# Antibody substitutions at the interface with RlpA

The target is the probable endolytic peptidoglycan transglycosylase RlpA from Cyanophyceae.

Target sequence: MAAHGLGETRQTFNGTASWYGPYFHGRQTATGETFNQHDLTAAHKTLPFGTYLKVRNQLNGKSVVVRINDRGPYIGDRSLDLSYAAAQCLGGDRVGLIPYQATILAPGVPQAWQSDVVATLP

Starting antibody Fv: VH: EVKLVESGPELKKPGETVKISCKASGFTSTDNAINWVKQAPGKGLKWMGWINMNTGKQTYADDFKGRFAFSLETSASTAYLQINNLKNEDTATYFCARDLNREPGFAYWGQGTTLTVSS VL: DIVMTQAPATLSVTPGDRVSLSCRASQSIFRFLYWYQQKSHESPRLLLKYFSIPASGIPSRFSGSGSGSDFTLTINSVEPEDVGMYYCQNAFAVPTTFGGGTKLEIK

Structure prediction before any mutation:
Amino acid sequence: MAAHGLGETRQTFNGTASWYGPYFHGRQTATGETFNQHDLTAAHKTLPFGTYLKVRNQLNGKSVVVRINDRGPYIGDRSLDLSYAAAQCLGGDRVGLIPYQATILAPGVPQAWQSDVVATLP
Amino acid sequence: EVKLVESGPELKKPGETVKISCKASGFTSTDNAINWVKQAPGKGLKWMGWINMNTGKQTYADDFKGRFAFSLETSASTAYLQINNLKNEDTATYFCARDLNREPGFAYWGQGTTLTVSS
Amino acid sequence: DIVMTQAPATLSVTPGDRVSLSCRASQSIFRFLYWYQQKSHESPRLLLKYFSIPASGIPSRFSGSGSGSDFTLTINSVEPEDVGMYYCQNAFAVPTTFGGGTKLEIK
């Protein structure tokens, strides 16, 4: 719903993602909102809160759109922490780490993500 | 630096009430919880539940729904564990512990409060 | 609830030995396995995060491996100060649960 009217920008980056387990469900994110493991959200060190990313699992090609609502991860070589639902959409919830490519979405750009494979749990 | 200091040892009789404190210092803006962990003499660690230090929301493990209550005094950065209608089986060391920011492991532990319940 | 099973219950070793402690979960907990050391009359101390990442100040002789539901803590060269109890923890789901522990002794 919130991703309507957004299209892919040229701003892309690669990294390694992990995901929150159910342990954190009901805790607050850095924005003060309640973390819901069933929402399509993610943590990033520096991206503005409310940024939408199209995240593609580089191993299987599955994609999901997430909204940045938290900060981190700060440990190791990880650069993105996904909600459990987002990880499930990427088919990556069976592994600890997901190699990904992310594309920043913005208003007023053609909605190319509508032509791609989307997550199984939108 | 985060530090957890618990109240001192308690000697109680069955049927009485005890309230154990856990004073936390060095907390930041990130969401966090104070966990309570029971260790009976010679036994392992058993998670009792947690209280969210920002909201006061409590979560109890099934075995600790009833006589056990977590509470919070935000102005003093202090969490409490209250045990009502004490039983001999409540004899144990009670730890408070805190996870790291966005990590579920317990990086910080109080020194433990020894509770002895005997006639 | 996820049951954590540790083996052996007791491990008697000589200083310098390489030892391995087993922890198994009753279902996959992915990488959300944490290890603790508890010396006599002390609070537990976090050793390893996400089964393999050392916590602050942990000596390099402690390492972890595994995934899913089968995990191992390895002490490459046991020192006398390593005597104590070792616990694994399911940190994937609520309730978070601990294993029964492995006692490490020097003989």

Nothing here is measured: all structures and binding effects are computed predictions.

## Heavy and light loops facing Asp70 and Trp19

Are glutamine in place of H:Arg102 and tyrosine in place of L:Phe30 likely to make the binder stickier? (H: and L: mark heavy and light chains, each numbered sequentially; unprefixed residues are the target's.)

Result: No, likely far less sticky. In the parent, the best design so far, H:Arg102 forms a salt bridge with Asp70 and a hydrogen bond to the Gln28 backbone, while L:Phe30 rests against Trp19, Asp93 and Arg94. The variant has no reliable placement on the target and is dropped. This pair cannot show which substitution is responsible.

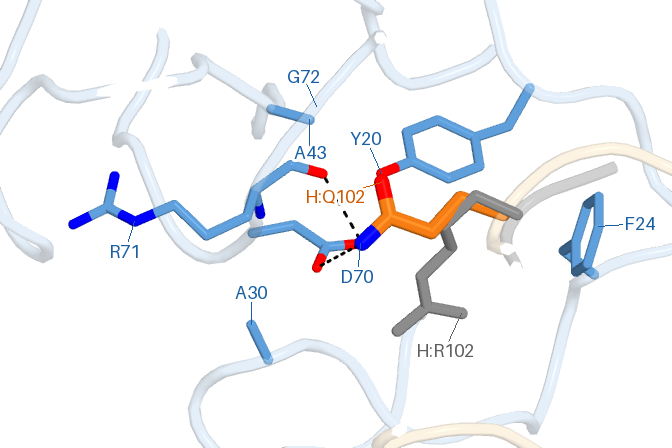
Glutamine in place of H:Arg102 near Phe24 and Asp70, with the old side chain gray, the new orange and target residues blue. Dashes in these pictures mark polar contacts in a single prediction; only those that persist from model to model count as bonds in the text.

## Around Tyr23 and Arg27

Would valine in place of H:Ala33 tighten or loosen the grip?

Result: Tighten it, the model predicts. Alanine in this first heavy loop hardly reaches Arg27, whereas valine packs against it, probably filling spare room. H:Asp31 also gains a salt bridge with Arg27, although H:Glu103 approaches the like-charged Asp81. This becomes the parent.

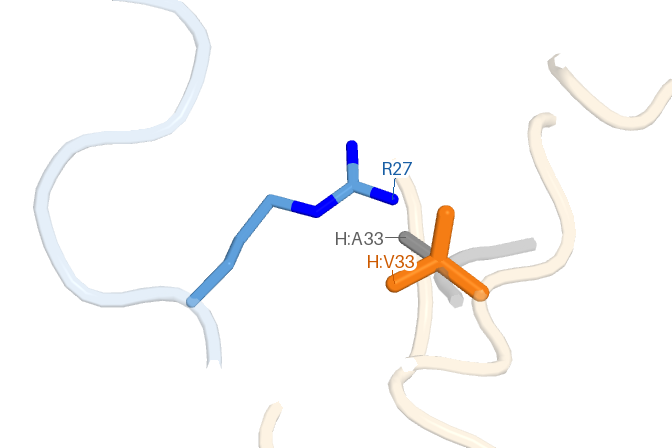
Valine in place of H:Ala33, beside Arg27.

With tyrosine in place of L:Phe92, does the binder hold on as well as before?

Result: Yes, about as well, by prediction. Either ring in this third light loop covers Trp19, Gly21 and Pro22, and the backbone hydrogen bond with Tyr23 persists. The hydroxyl finds no evident partner, and the parent stays.

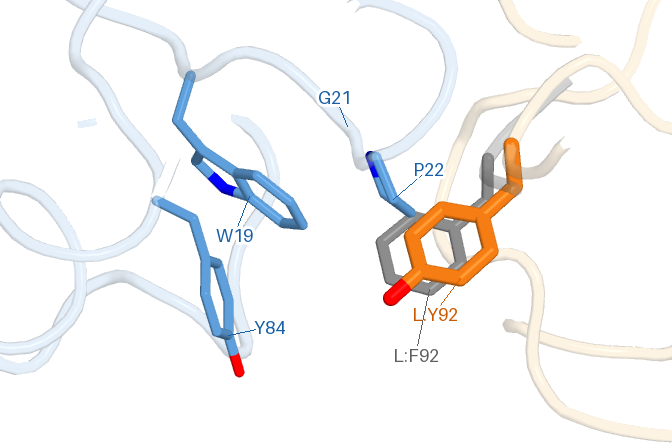
Tyrosine in place of L:Phe92, with Trp19, Gly21 and Pro22.

Is serine in place of L:Ala93 likely to make the binder stickier?

Result: No, likely unchanged. Both small side chains only graze Tyr23, apparently too peripheral to matter. Alanine stays.

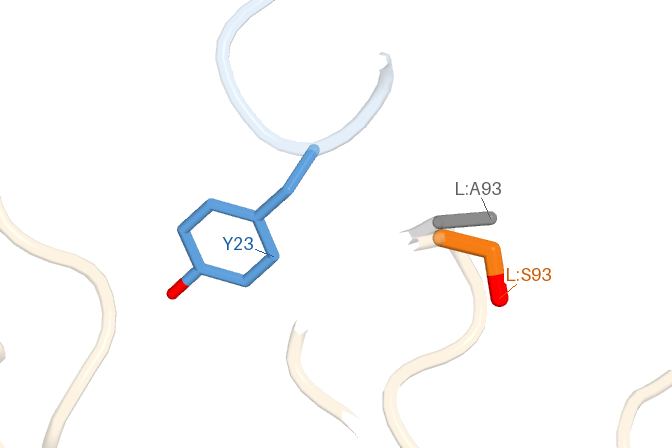
Serine in place of L:Ala93, near Tyr23.

Would glutamate in place of H:Asp99 tighten or loosen the grip?

Result: Tighten it, in the model. Glutamate keeps this third-loop position's hydrogen bond to Tyr23 and salt bridge with Arg27, and also packs against Tyr23. Its extra methylene plausibly improves the fit, even though H:Pro104 loses a backbone hydrogen bond to Tyr23. Glutamate is carried forward.

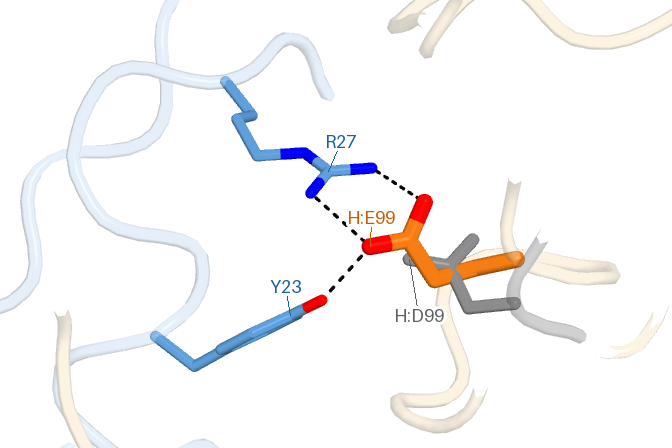
Glutamate in place of H:Asp99, with Tyr23 and Arg27.

## From Asp70 to Ile75 and Arg78

With tyrosine in place of H:Arg102, does the binder hold on as well as before?

Result: No, its predicted hold is far weaker. Tyrosine touches Thr29 and Ala30 but gives up Phe24, the Asp70 salt bridge and the Gln28 hydrogen bond. A neutral ring seems a poor replacement for a long, positive hydrogen-bond donor. Arginine stays.

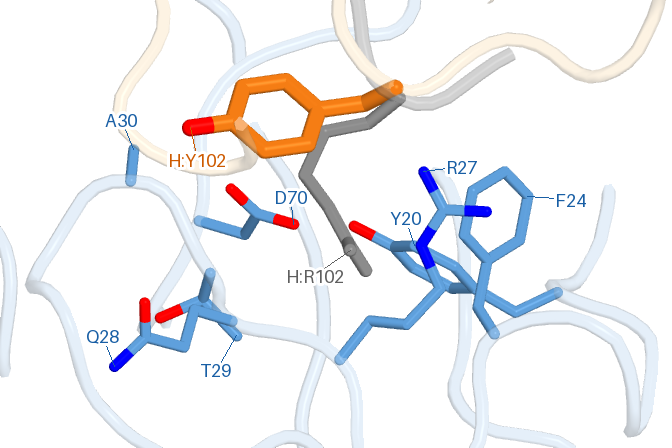
Tyrosine in place of H:Arg102, with Gln28, Thr29, Ala30 and Asp70.

Are tyrosine in place of L:Ile53 and isoleucine in place of L:Val94 likely to make the binder stickier?

Result: Yes, likely stickier. The partners stay the same, Ile75 for L:Tyr53 and Tyr23 for L:Ile94, while L:Ala91 newly meets Tyr23. Larger side chains may cover these nonpolar surfaces better, though neither can be credited alone. Both join the parent.

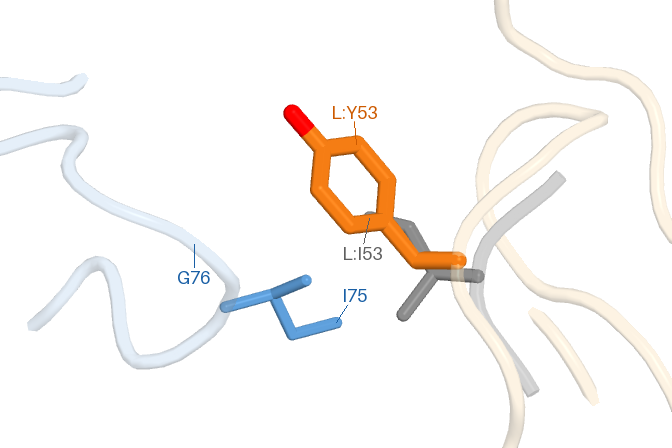
Tyrosine in place of L:Ile53, near Ile75 and Gly76.

Would phenylalanine in place of L:Arg31 and aspartate in place of L:Tyr50 tighten or loosen the grip?

Result: Tighten it, according to the prediction. L:Arg31 donates a hydrogen bond to the Trp19 backbone but sits near the likewise positive Arg78. Phenylalanine gives up both, packing against Trp19 and still touching Gly96. L:Asp50 loses tyrosine's contact with Ile75 but forms a salt bridge with Arg78. L:Phe32 also reaches Tyr20, while L:Ala91 leaves Tyr23. Exchanging repulsion for attraction plausibly explains the pair's gain, and both are kept.

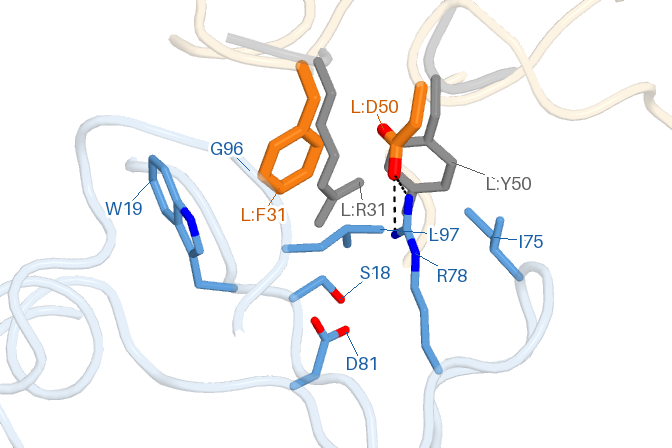
Phenylalanine in place of L:Arg31 and aspartate in place of L:Tyr50, with Trp19, Ile75, Arg78 and Gly96.

With alanine in place of L:Phe30 and isoleucine in place of L:Tyr53, does the binder hold on as well as before?

Result: No, it is predicted to hold less well. L:Ala30 keeps Trp19 but loses Asp93, L:Ile53 keeps Ile75 but loses the parent's contact with Gly76, and L:Phe32 leaves Tyr20. Reduced coverage probably matters, though each substitution's share is unknown. Both rings stay.

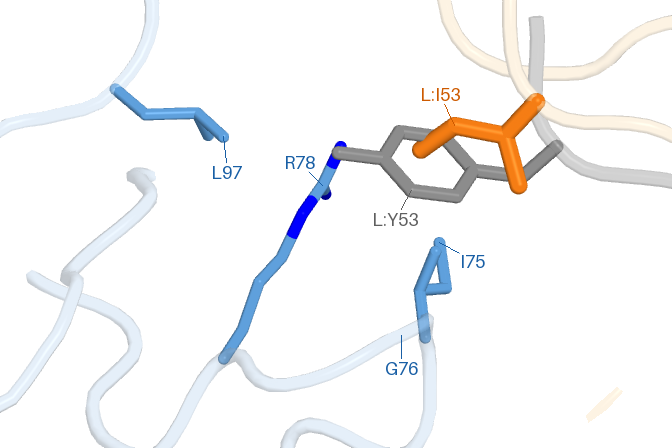
Isoleucine in place of L:Tyr53, near Ile75 and Gly76.

## The heavy chain beside Arg27 and Gln28

Is asparagine in place of H:Asp31 likely to make the binder stickier?

Result: No, likely less sticky. Aspartate lies against Arg27 in a salt bridge, whereas the similarly sized, neutral asparagine only brushes it. H:Thr30 also loses its hydrogen bond to the Thr29 backbone. The negative charge appears to matter, and aspartate stays.

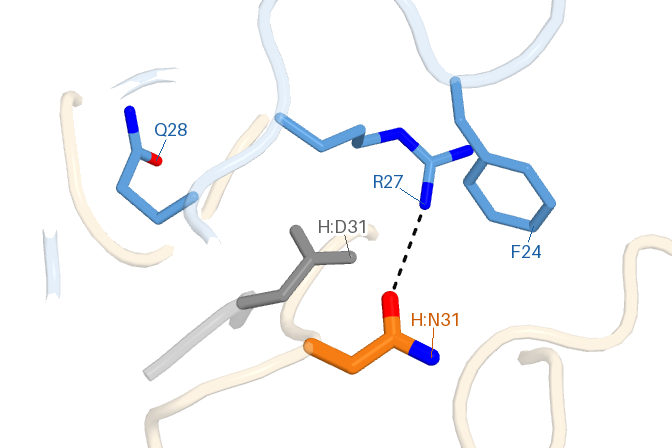
Asparagine in place of H:Asp31, near Arg27 and Gln28.

Would serine in place of H:Arg102 tighten or loosen the grip?

Result: Loosen it greatly, the model predicts. Serine touches only Tyr74, abandoning Phe24, Gln28 and Asp70. H:Asn101 takes over the Gln28 hydrogen bond, but the salt bridge from H:Asp31 to Arg27 disappears. With small and large neutral replacements both faring poorly, arginine's charge and reach seem important, despite its closeness to Arg27. It stays.

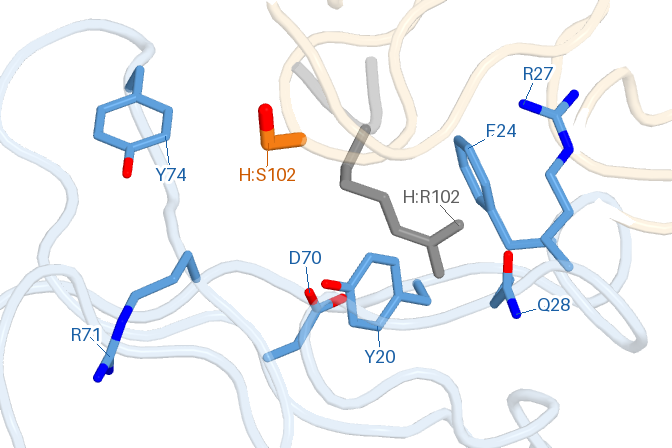
Serine in place of H:Arg102, with Phe24, Gln28, Asp70 and Tyr74.

## Edges near Thr29, Pro22 and Trp19

With alanine in place of H:Thr30 and tyrosine in place of L:Phe30, does the binder hold on as well as before?

Result: Yes, about as well, in the model. H:Ala30 exchanges a hydrogen bond to the Thr29 backbone for packing against the target's Ala30. L:Tyr30 keeps Trp19 and Asp93. The hydrogen bond looks dispensable here, but neither substitution is adopted.

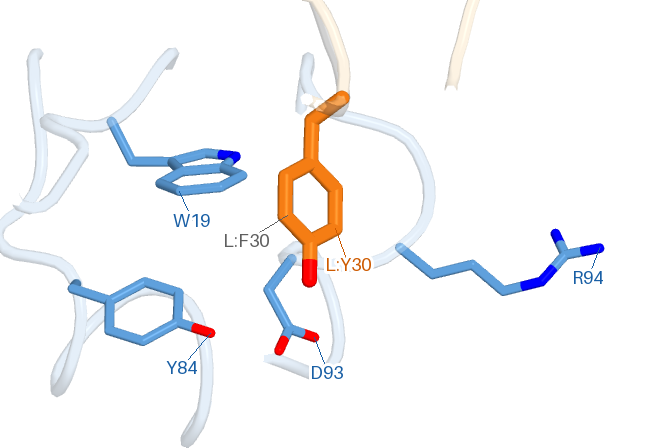
Tyrosine in place of L:Phe30, with Trp19 and Asp93.

Is glutamate in place of L:Ala93 likely to make the binder stickier?

Result: No, likely unchanged. Alanine skims Pro22 and Tyr23; glutamate packs against Pro22 but finds no charged partner. As with serine, the position seems tolerant, and the parent stays.

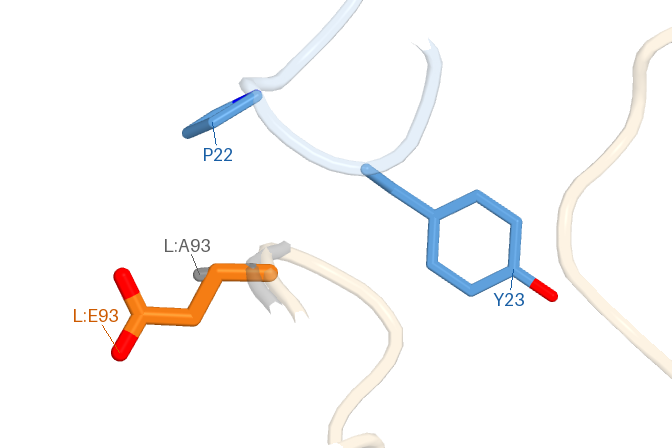
Glutamate in place of L:Ala93, near Pro22 and Tyr23.

Would tyrosine in place of L:Phe30, alone, tighten or loosen the grip?

Result: Neither, likely. Both rings rest against Trp19 and Asp93, so phenylalanine stays. This points to the loss of H:Arg102 as the cause of the first design's large drop, although that design had a different parent.

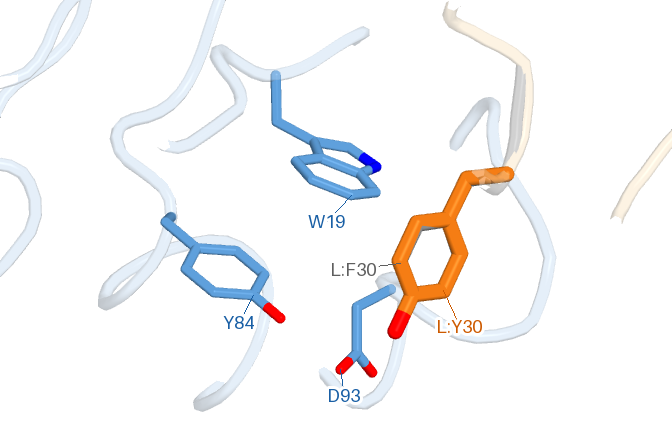
Tyrosine alone in place of L:Phe30, with Trp19, Tyr84 and Asp93.

## The whole interface

The best design carries H:Val33, H:Glu99, L:Phe31, L:Asp50, L:Tyr53 and L:Ile94. It is predicted to bind far better than the start, with a confidently modelled interface.

Its sequence: VH: EVKLVESGPELKKPGETVKISCKASGFTSTDNVINWVKQAPGKGLKWMGWINMNTGKQTYADDFKGRFAFSLETSASTAYLQINNLKNEDTATYFCARELNREPGFAYWGQGTTLTVSS VL: DIVMTQAPATLSVTPGDRVSLSCRASQSIFFFLYWYQQKSHESPRLLLKDFSYPASGIPSRFSGSGSGSDFTLTINSVEPEDVGMYYCQNAFAIPTTFGGGTKLEIK

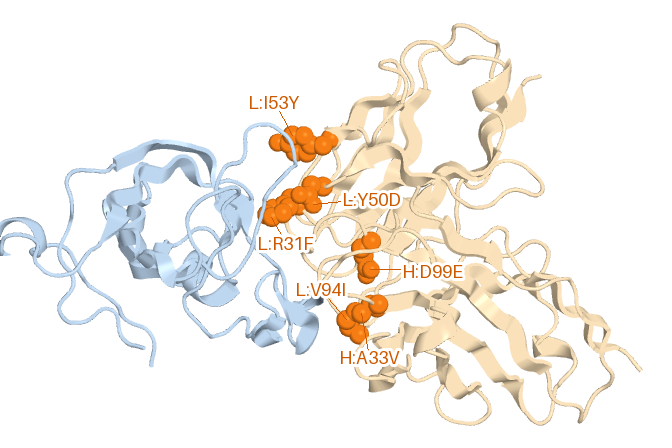
The final complex, with the target pale blue, the binder pale orange and side chains differing from the start as orange spheres.

The predictions favor matching the target's charges: H:Arg102 for Asp70, H:Asp31 and H:Glu99 for Arg27, and L:Asp50 for Arg78. Around these they favor close nonpolar packing, with H:Val33 against Arg27, H:Trp50 and L:Ile94 against Tyr23, L:Tyr53 over Ile75, and the rings of L:Phe30, L:Phe31, L:Phe32 and L:Phe92 around Trp19. The light-chain gains come in pairs, so their individual worth is uncertain.

Tyrosine at L:30 or L:92, and serine or glutamate at L:93, make little predicted difference. The predictions argue against shrinking the rings at L:30 and L:53 together, neutralizing H:Asp31, probably placing positive charge near Arg78, and above all replacing H:Arg102 with a neutral residue.